Nanobody design against a Pseudomonadota response regulator transcription factor

Target sequence: MTCLICVVDDDASFRSAITSLLHSIGYTVAAFGSAEEFLDSGRVADTACLISDVQMSGMNGFELQTRLRENGQQLPIIFVAASPGEKAREQAVRSGALAFLGKPFSEDKLMSLLDQVDRDLRSG

Starting nanobody, numbered sequentially along the chain: QVQLQESGGGLVQAGGSLRLSCAASGYTISLYHMGWYRQAPGKEREFVAAIFRFGETVYADSVKGRFTISRDNAKNTVYLQMNSLKPEDTAVYYCAALGANGRVKDYWGQGTQVTVSS

Computed backbone of the complex, before any changes:
Amino acid sequence: MTCLICVVDDDASFRSAITSLLHSIGYTVAAFGSAEEFLDSGRVADTACLISDVQMSGMNGFELQTRLRENGQQLPIIFVAASPGEKAREQAVRSGALAFLGKPFSEDKLMSLLDQVDRDLRSG
Amino acid sequence: QVQLQESGGGLVQAGGSLRLSCAASGYTISLYHMGWYRQAPGKEREFVAAIFRFGETVYADSVKGRFTISRDNAKNTVYLQMNSLKPEDTAVYYCAALGANGRVKDYWGQGTQVTVSS
């Protein structure tokens, strides 16, 4: 696997853990502490899938998705959140995000989702 | 021609159960997120449950633990199992195809009436 997965989350421990997991199964990973850092990174166009926290200071995950769409970037997004409310859960579905995972989530679940995304991108 | 057709509604006593079905035609449900919404008389349509394209499920707080959304991709059908029904669950229930490719427009069924008597 040479697909680039980008991670946006302001929790350094989460970024480290997810980076290690994704590397171990063959993805290239770039992790960012904010939505703004990701947008300024030069990596947006190369991103096969974005894993983004919803609940961040500054630009939140849904605002990041909106900004990407305004820039013509319709990349696949998996949202994650600790203790998400009902409105956030519904918004993720209606926004077209690939999934919405409550933290903590199963590593096997994330791996299964990314495997399906990878297959979609190849067949698509 | 995308069509979503709900069935399984009816009259049921409080504490009872119903299973709603939503059959899709002209539309492959495995490519989309699917959901159920409901609308009681004089109220706005409210979210009930959804199942993401890859199988993750989400529920409104008012139905969590009582309702289960599922789908059968081979039958191109989405289900809502409703247990421990309460009079406040009385509404027209709508099936919807949601969020595909970030589209603004969702596709909706005609609705099926669920009435829960006390």

All structures and effects described here came from a structure prediction model, and no binding was measured.

Mutant 1. G99T with G102F, both in CDR3, scored below the baseline, which was the starting nanobody. Binder G99 had only grazed the target stretch from V93 to G96, and threonine stayed just as marginal. At position 102, phenylalanine turned a glancing contact with target R69 and S95 into real packing. The added contact does not explain the drop, and neither mutation could be blamed separately.

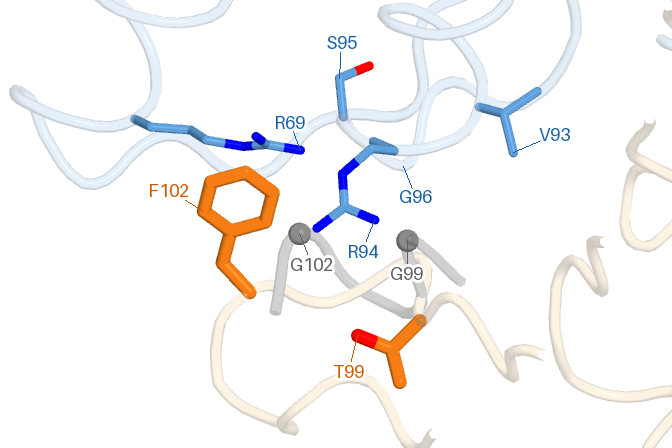
G99T and G102F near target R69 and V93 to G96, with old side chains in gray, new ones in orange and target residues in blue. Each close-up shows one of several predicted models, with close polar atoms joined by dashes; a bond that most other predictions lack is treated as absent in the text.

Mutant 2. F52Y with F54A, in CDR2, was a far poorer predicted binder than the baseline, and the model could not place it reliably. Binder F52 had rested on a hydrophobic patch formed by target A92, V93, L98, A99 and F100, while binder F54 had lain against the helix carrying target L113 and Q116. Tyrosine may have pushed a hydroxyl into nonpolar surroundings, and alanine removed a whole ring. Either could have been enough.

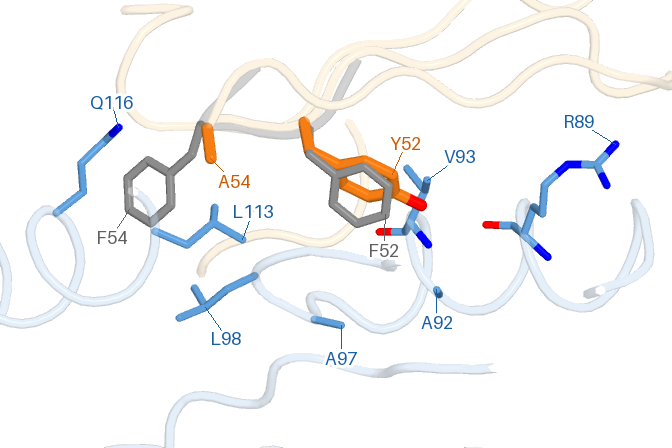
F52Y and F54A laid onto the baseline pose, with target A92, V93, L98, L113 and Q116.

Mutant 3. R53L, also in CDR2, was computed to be strongly unfavorable. Binder R53 had formed a salt bridge with target D120, and with leucine there was no dependable pose. A shorter, uncharged side chain cannot pair with a carboxylate, so the result suggested that this salt bridge helped anchor the loop.

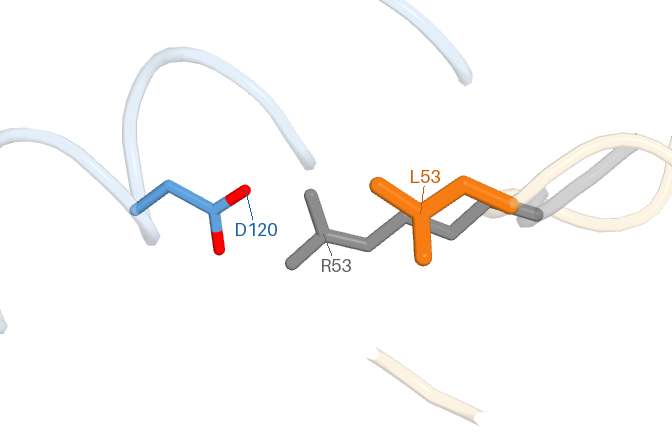
R53L beside target D120.

Mutant 4. With V58W in CDR2, the nanobody was much less likely to bind, by the model. The valine had packed against R89 on a target helix, whereas the tryptophan mutant found no convincing position. The large indole was probably hard to accommodate without disturbing the surrounding interface.

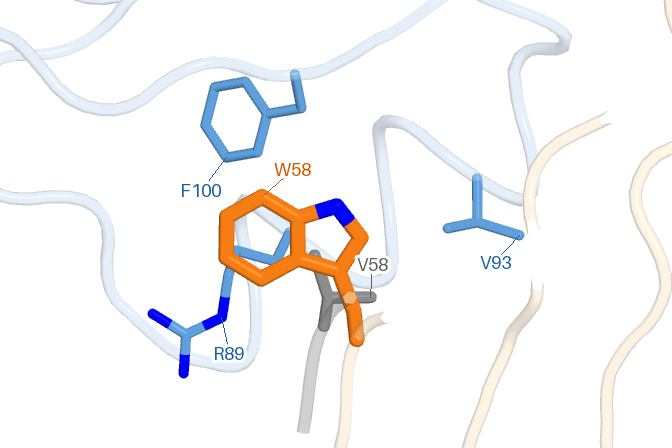
V58W with target R89, V93 and F100.

Mutant 5. G99Y with G102D scored about level with the baseline. Tyrosine reached much further than the glycine at binder position 99, hydrogen bonding to target R69 and packing against R69, S95 and G96. Aspartate at position 102 made no lasting contact, where glycine had brushed R69 and S95. The two effects may have cancelled, or both may have been small. The starting nanobody remained the baseline.

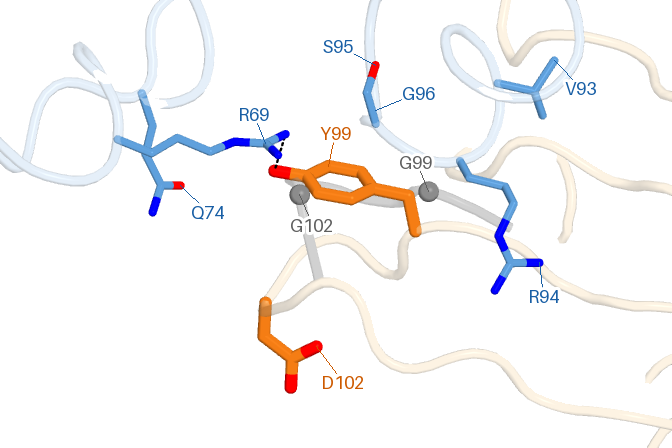
G99Y and G102D near target R69, Q74, S95 and G96.

Mutant 6. K105T, in CDR3, scored above the baseline. Neither lysine nor threonine touched the target consistently. Elsewhere, binder F47 gained packing against target E86, while target R89 lost its hydrogen bond to the backbone of binder Y59 and its salt bridge with binder D61. These shifts do not clearly explain the gain, which may have come indirectly through the shape of the loop. K105T was carried forward.

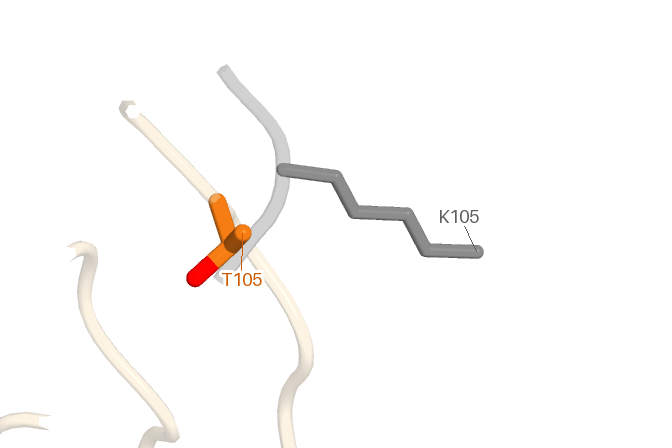
K105T, with no target residue near enough to be drawn.

Mutant 7. V58W with G102Q fell far below the new baseline. This time the tryptophan was placed, packing against target P84, R89 and F100 and hydrogen bonding to the F100 backbone. In the baseline, the backbone of binder G102 had hydrogen bonded to target R69 and G96. Glutamine kept the G96 bond and lost the one to R69, instead packing against target Q74 and L75 and bonding to the L75 backbone. Binder H33 picked up target L98, but binder F47 came away from target E86 and binder F52 from target A97. Since V58W had been very costly alone, it was the likelier cause, despite its new contacts.

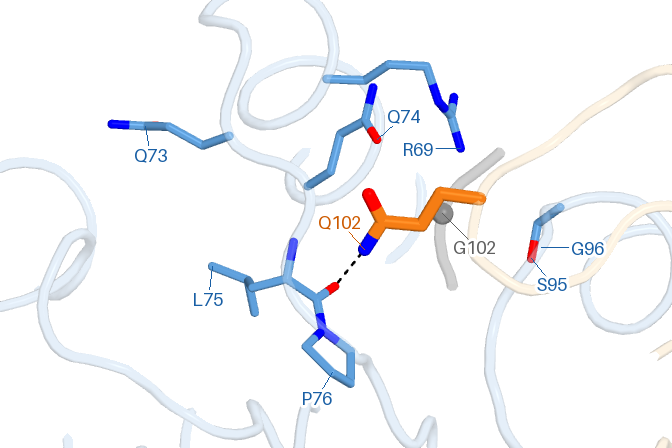
G102Q with target R69, Q74, L75 and G96.

Mutant 8. G102P alone gave a poorer predicted binder than the baseline. Proline packed against target Q74, but both of the glycine's backbone hydrogen bonds, to target R69 and G96, disappeared, as did the contact between binder F47 and target E86. Proline has no backbone NH and restricts the chain's geometry, which probably kept this part of CDR3 from pairing with the target.

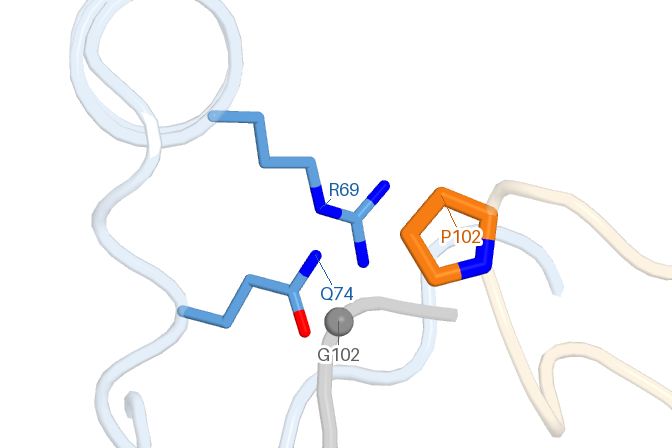
G102P near target R69 and Q74, with the baseline nanobody laid onto the mutant's pose.

Mutant 9. V104P, two residues further along CDR3, was computed to be favorable. Valine had only skimmed target R94, and proline lightly touched R94 and S95. Framework residue Y37 of the binder gained a hydrogen bond to target R94, while binder F52 lost its contact with target A97. With so little direct contact, proline may have helped by stiffening the loop in a suitable shape. The baseline now carried V104P and K105T.

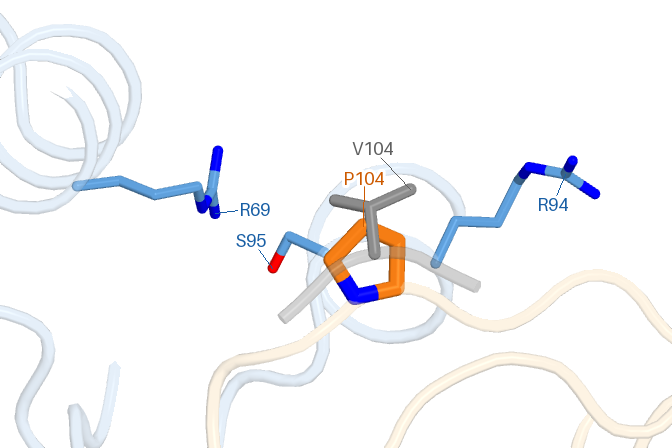
V104P with target R69, R94 and S95.

Mutant 10. E56L in CDR2 with G99E in CDR3 was far less likely to bind than the baseline, according to the model, and had no trustworthy pose. Binder E56, which had paired with target K109 in the starting nanobody, was by now hydrogen bonded to the backbone of target F100 in a strand. A leucine side chain can do neither. Glutamate at position 99 added a charge where glycine had sat lightly against target V93, R94 and G96. The two possible costs could not be separated.

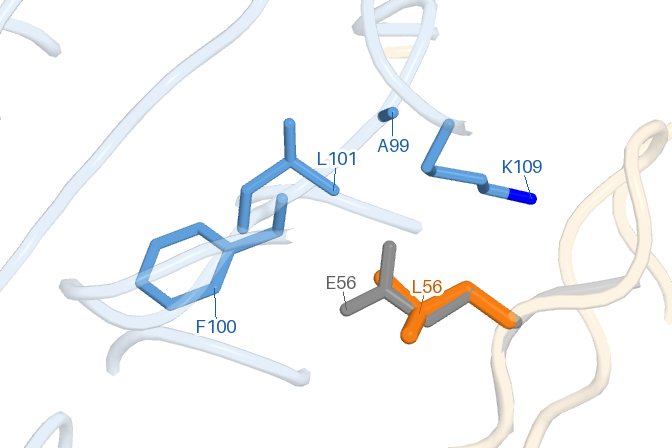
E56L laid onto the baseline pose, with target A99, F100, L101 and K109.

Mutant 11. F52L in CDR2 with D106T in CDR3 scored far below the baseline, and its placement was uncertain. Leucine is hydrophobic but lacks the broad, flat face with which binder F52 had covered target A92, V93 and L98 to F100. Binder D106 had formed a salt bridge with target R94 at the start but was only just touching it in this baseline. That made the lost ring the more plausible cause, although F52L was not tested alone.

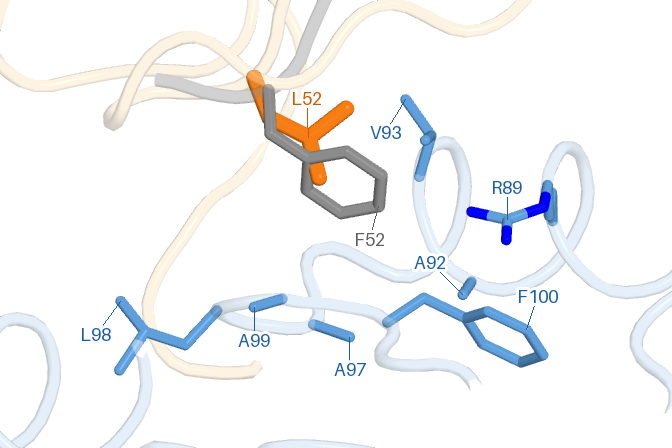
F52L with target A92, V93, L98, A99 and F100.

Mutant 12. L98Y with G102H, both in CDR3, was computed to be highly unfavorable. Tyrosine packed against target V93 and R94, which binder L98 had only brushed. Histidine lost the backbone hydrogen bond from binder G102 to target G96 and made only faint contact with target Q74 and P76. The missing bond echoed G102P, but the bulkier ring at position 98 could also have contributed.

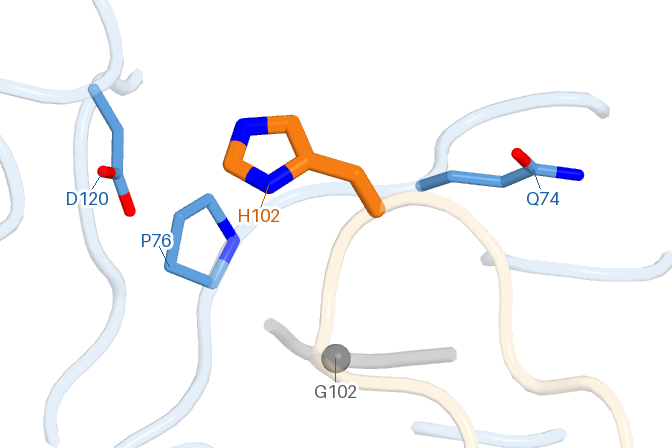
G102H with target Q74, P76 and D120, the baseline nanobody being laid onto the mutant's pose.

Mutant 13. L98E on its own made the nanobody a much poorer predicted binder. The leucine's contact with target V93 and R94 had been light, yet with glutamate the model settled on no clear pose. Although target R94 offered a possible partner, a carboxylate was probably costly beside the nonpolar V93. The leucine may also have supported the CDR3 loop itself.

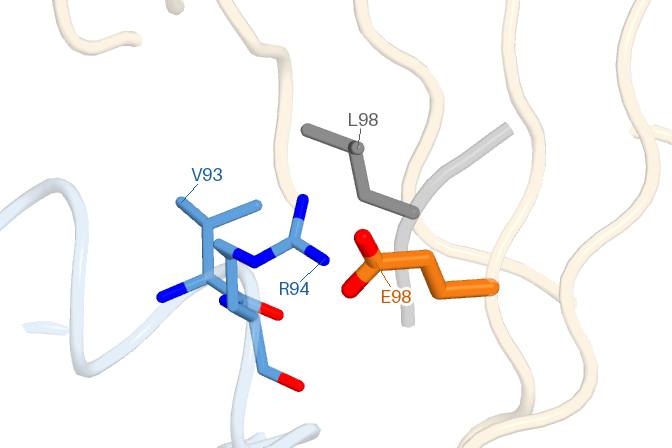
Binder mutation L98E beside target V93 and R94.

Mutant 14. R53W in CDR2 with N101K in CDR3 scored well below the baseline, by a large margin. Tryptophan packed against target L98 and Q116 but gave up the salt bridge to target D120, and binder F54 lost its own contact with target L98. Lysine at position 101 grazed target G96, just as asparagine had. Together with R53L, this suggested that hydrophobic packing was no substitute for the charge pair at position 53.

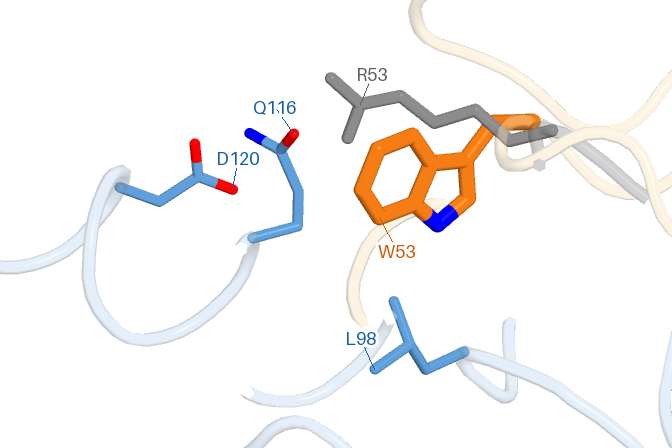
R53W with target L98, Q116 and D120.

Mutant 15. H33F, in CDR1, left the nanobody far less likely to bind, by the model. Binder H33 had packed against target V93 and G96 and hydrogen bonded to the backbone of target A97. The phenylalanine mutant could not be placed with confidence. Its ring is of broadly similar size but has no polar atoms, so the target loop had probably lost a hydrogen-bond partner that it needed.

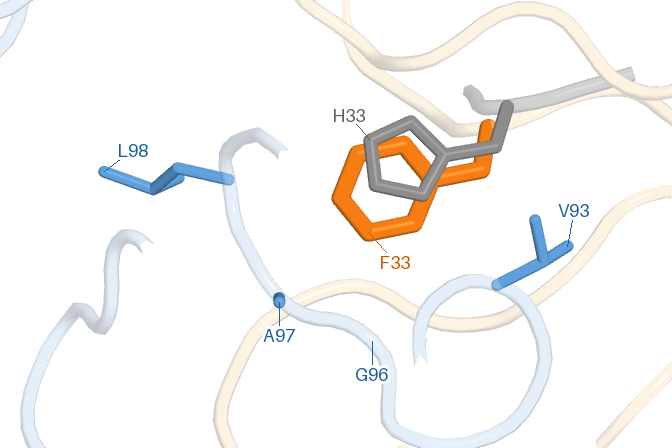
H33F with target V93, G96, A97 and L98.

Mutant 16. H33N in CDR1 with F54Y in CDR2 was a better predicted binder than the baseline. Asparagine gave up the packing against target G96, but kept the contact with target V93 and hydrogen bonded to the backbones of both V93 and A97. Tyrosine retained the phenylalanine's packing against target L98, L113 and Q116, extended it to V117 and D120, and added a hydrogen bond to D120. Binder F52 also regained target A97, and binder R103 formed a backbone hydrogen bond with target S95. Both mutations appeared to satisfy polar groups on the target while keeping most existing contacts, though neither could be credited alone. Both were kept.

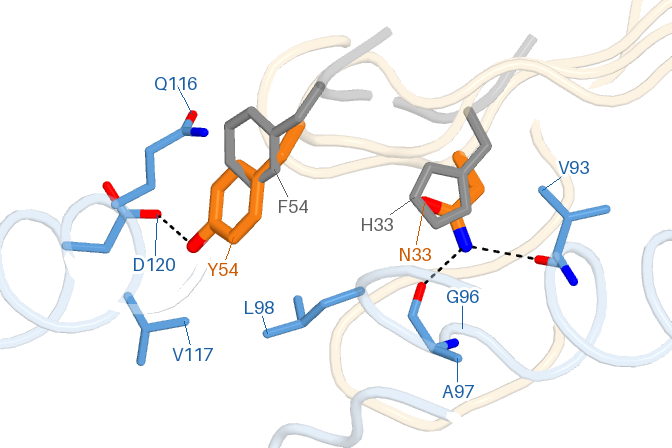
H33N and F54Y with target V93, A97, L98, Q116, V117 and D120.

Mutant 16 was the best design overall, carrying H33N, F54Y, V104P and K105T. It scored far above the starting nanobody, and its interface was predicted with confidence.

Final sequence: QVQLQESGGGLVQAGGSLRLSCAASGYTISLYNMGWYRQAPGKEREFVAAIFRYGETVYADSVKGRFTISRDNAKNTVYLQMNSLKPEDTAVYYCAALGANGRPTDYWGQGTQVTVSS

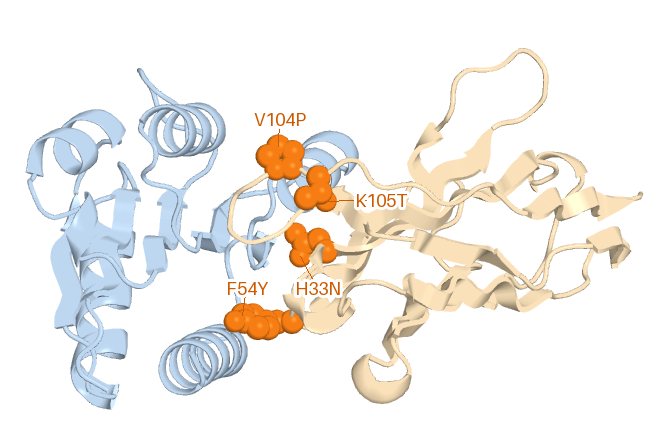
The final complex, with the target in pale blue, the nanobody in pale orange and side chains that differ from the start as orange spheres.

The predictions favored an interface centered on CDR2. Binder F52 covered the target's hydrophobic patch from A92 and V93 to F100, with A50 and V58 making smaller contacts alongside. Binder R53 supplied a positive charge for target D120, and Y54 laid an aromatic ring along the same helix while also hydrogen bonding to D120. Position 33 was best served by a polar side chain able to bond to the target backbone at V93 and A97. In the framework, Y37 hydrogen bonded to target E90 and R94, and F47 packed against target E86 and E90. In CDR3, the model preferred to keep L98 and the backbone bonds of G102, with proline at 104 and threonine at 105 probably acting through loop shape.

The clearest things to avoid were leucine at 53, tryptophan at 58, phenylalanine at 33, glutamate at 98 and proline at 102, each computed to be unfavorable alone. Replacing F52 or E56, or shrinking position 54, was also disfavored, though only in combination with other mutations. Extra packing from larger side chains did not improve predicted binding when it came at the cost of an existing salt bridge or backbone hydrogen bond.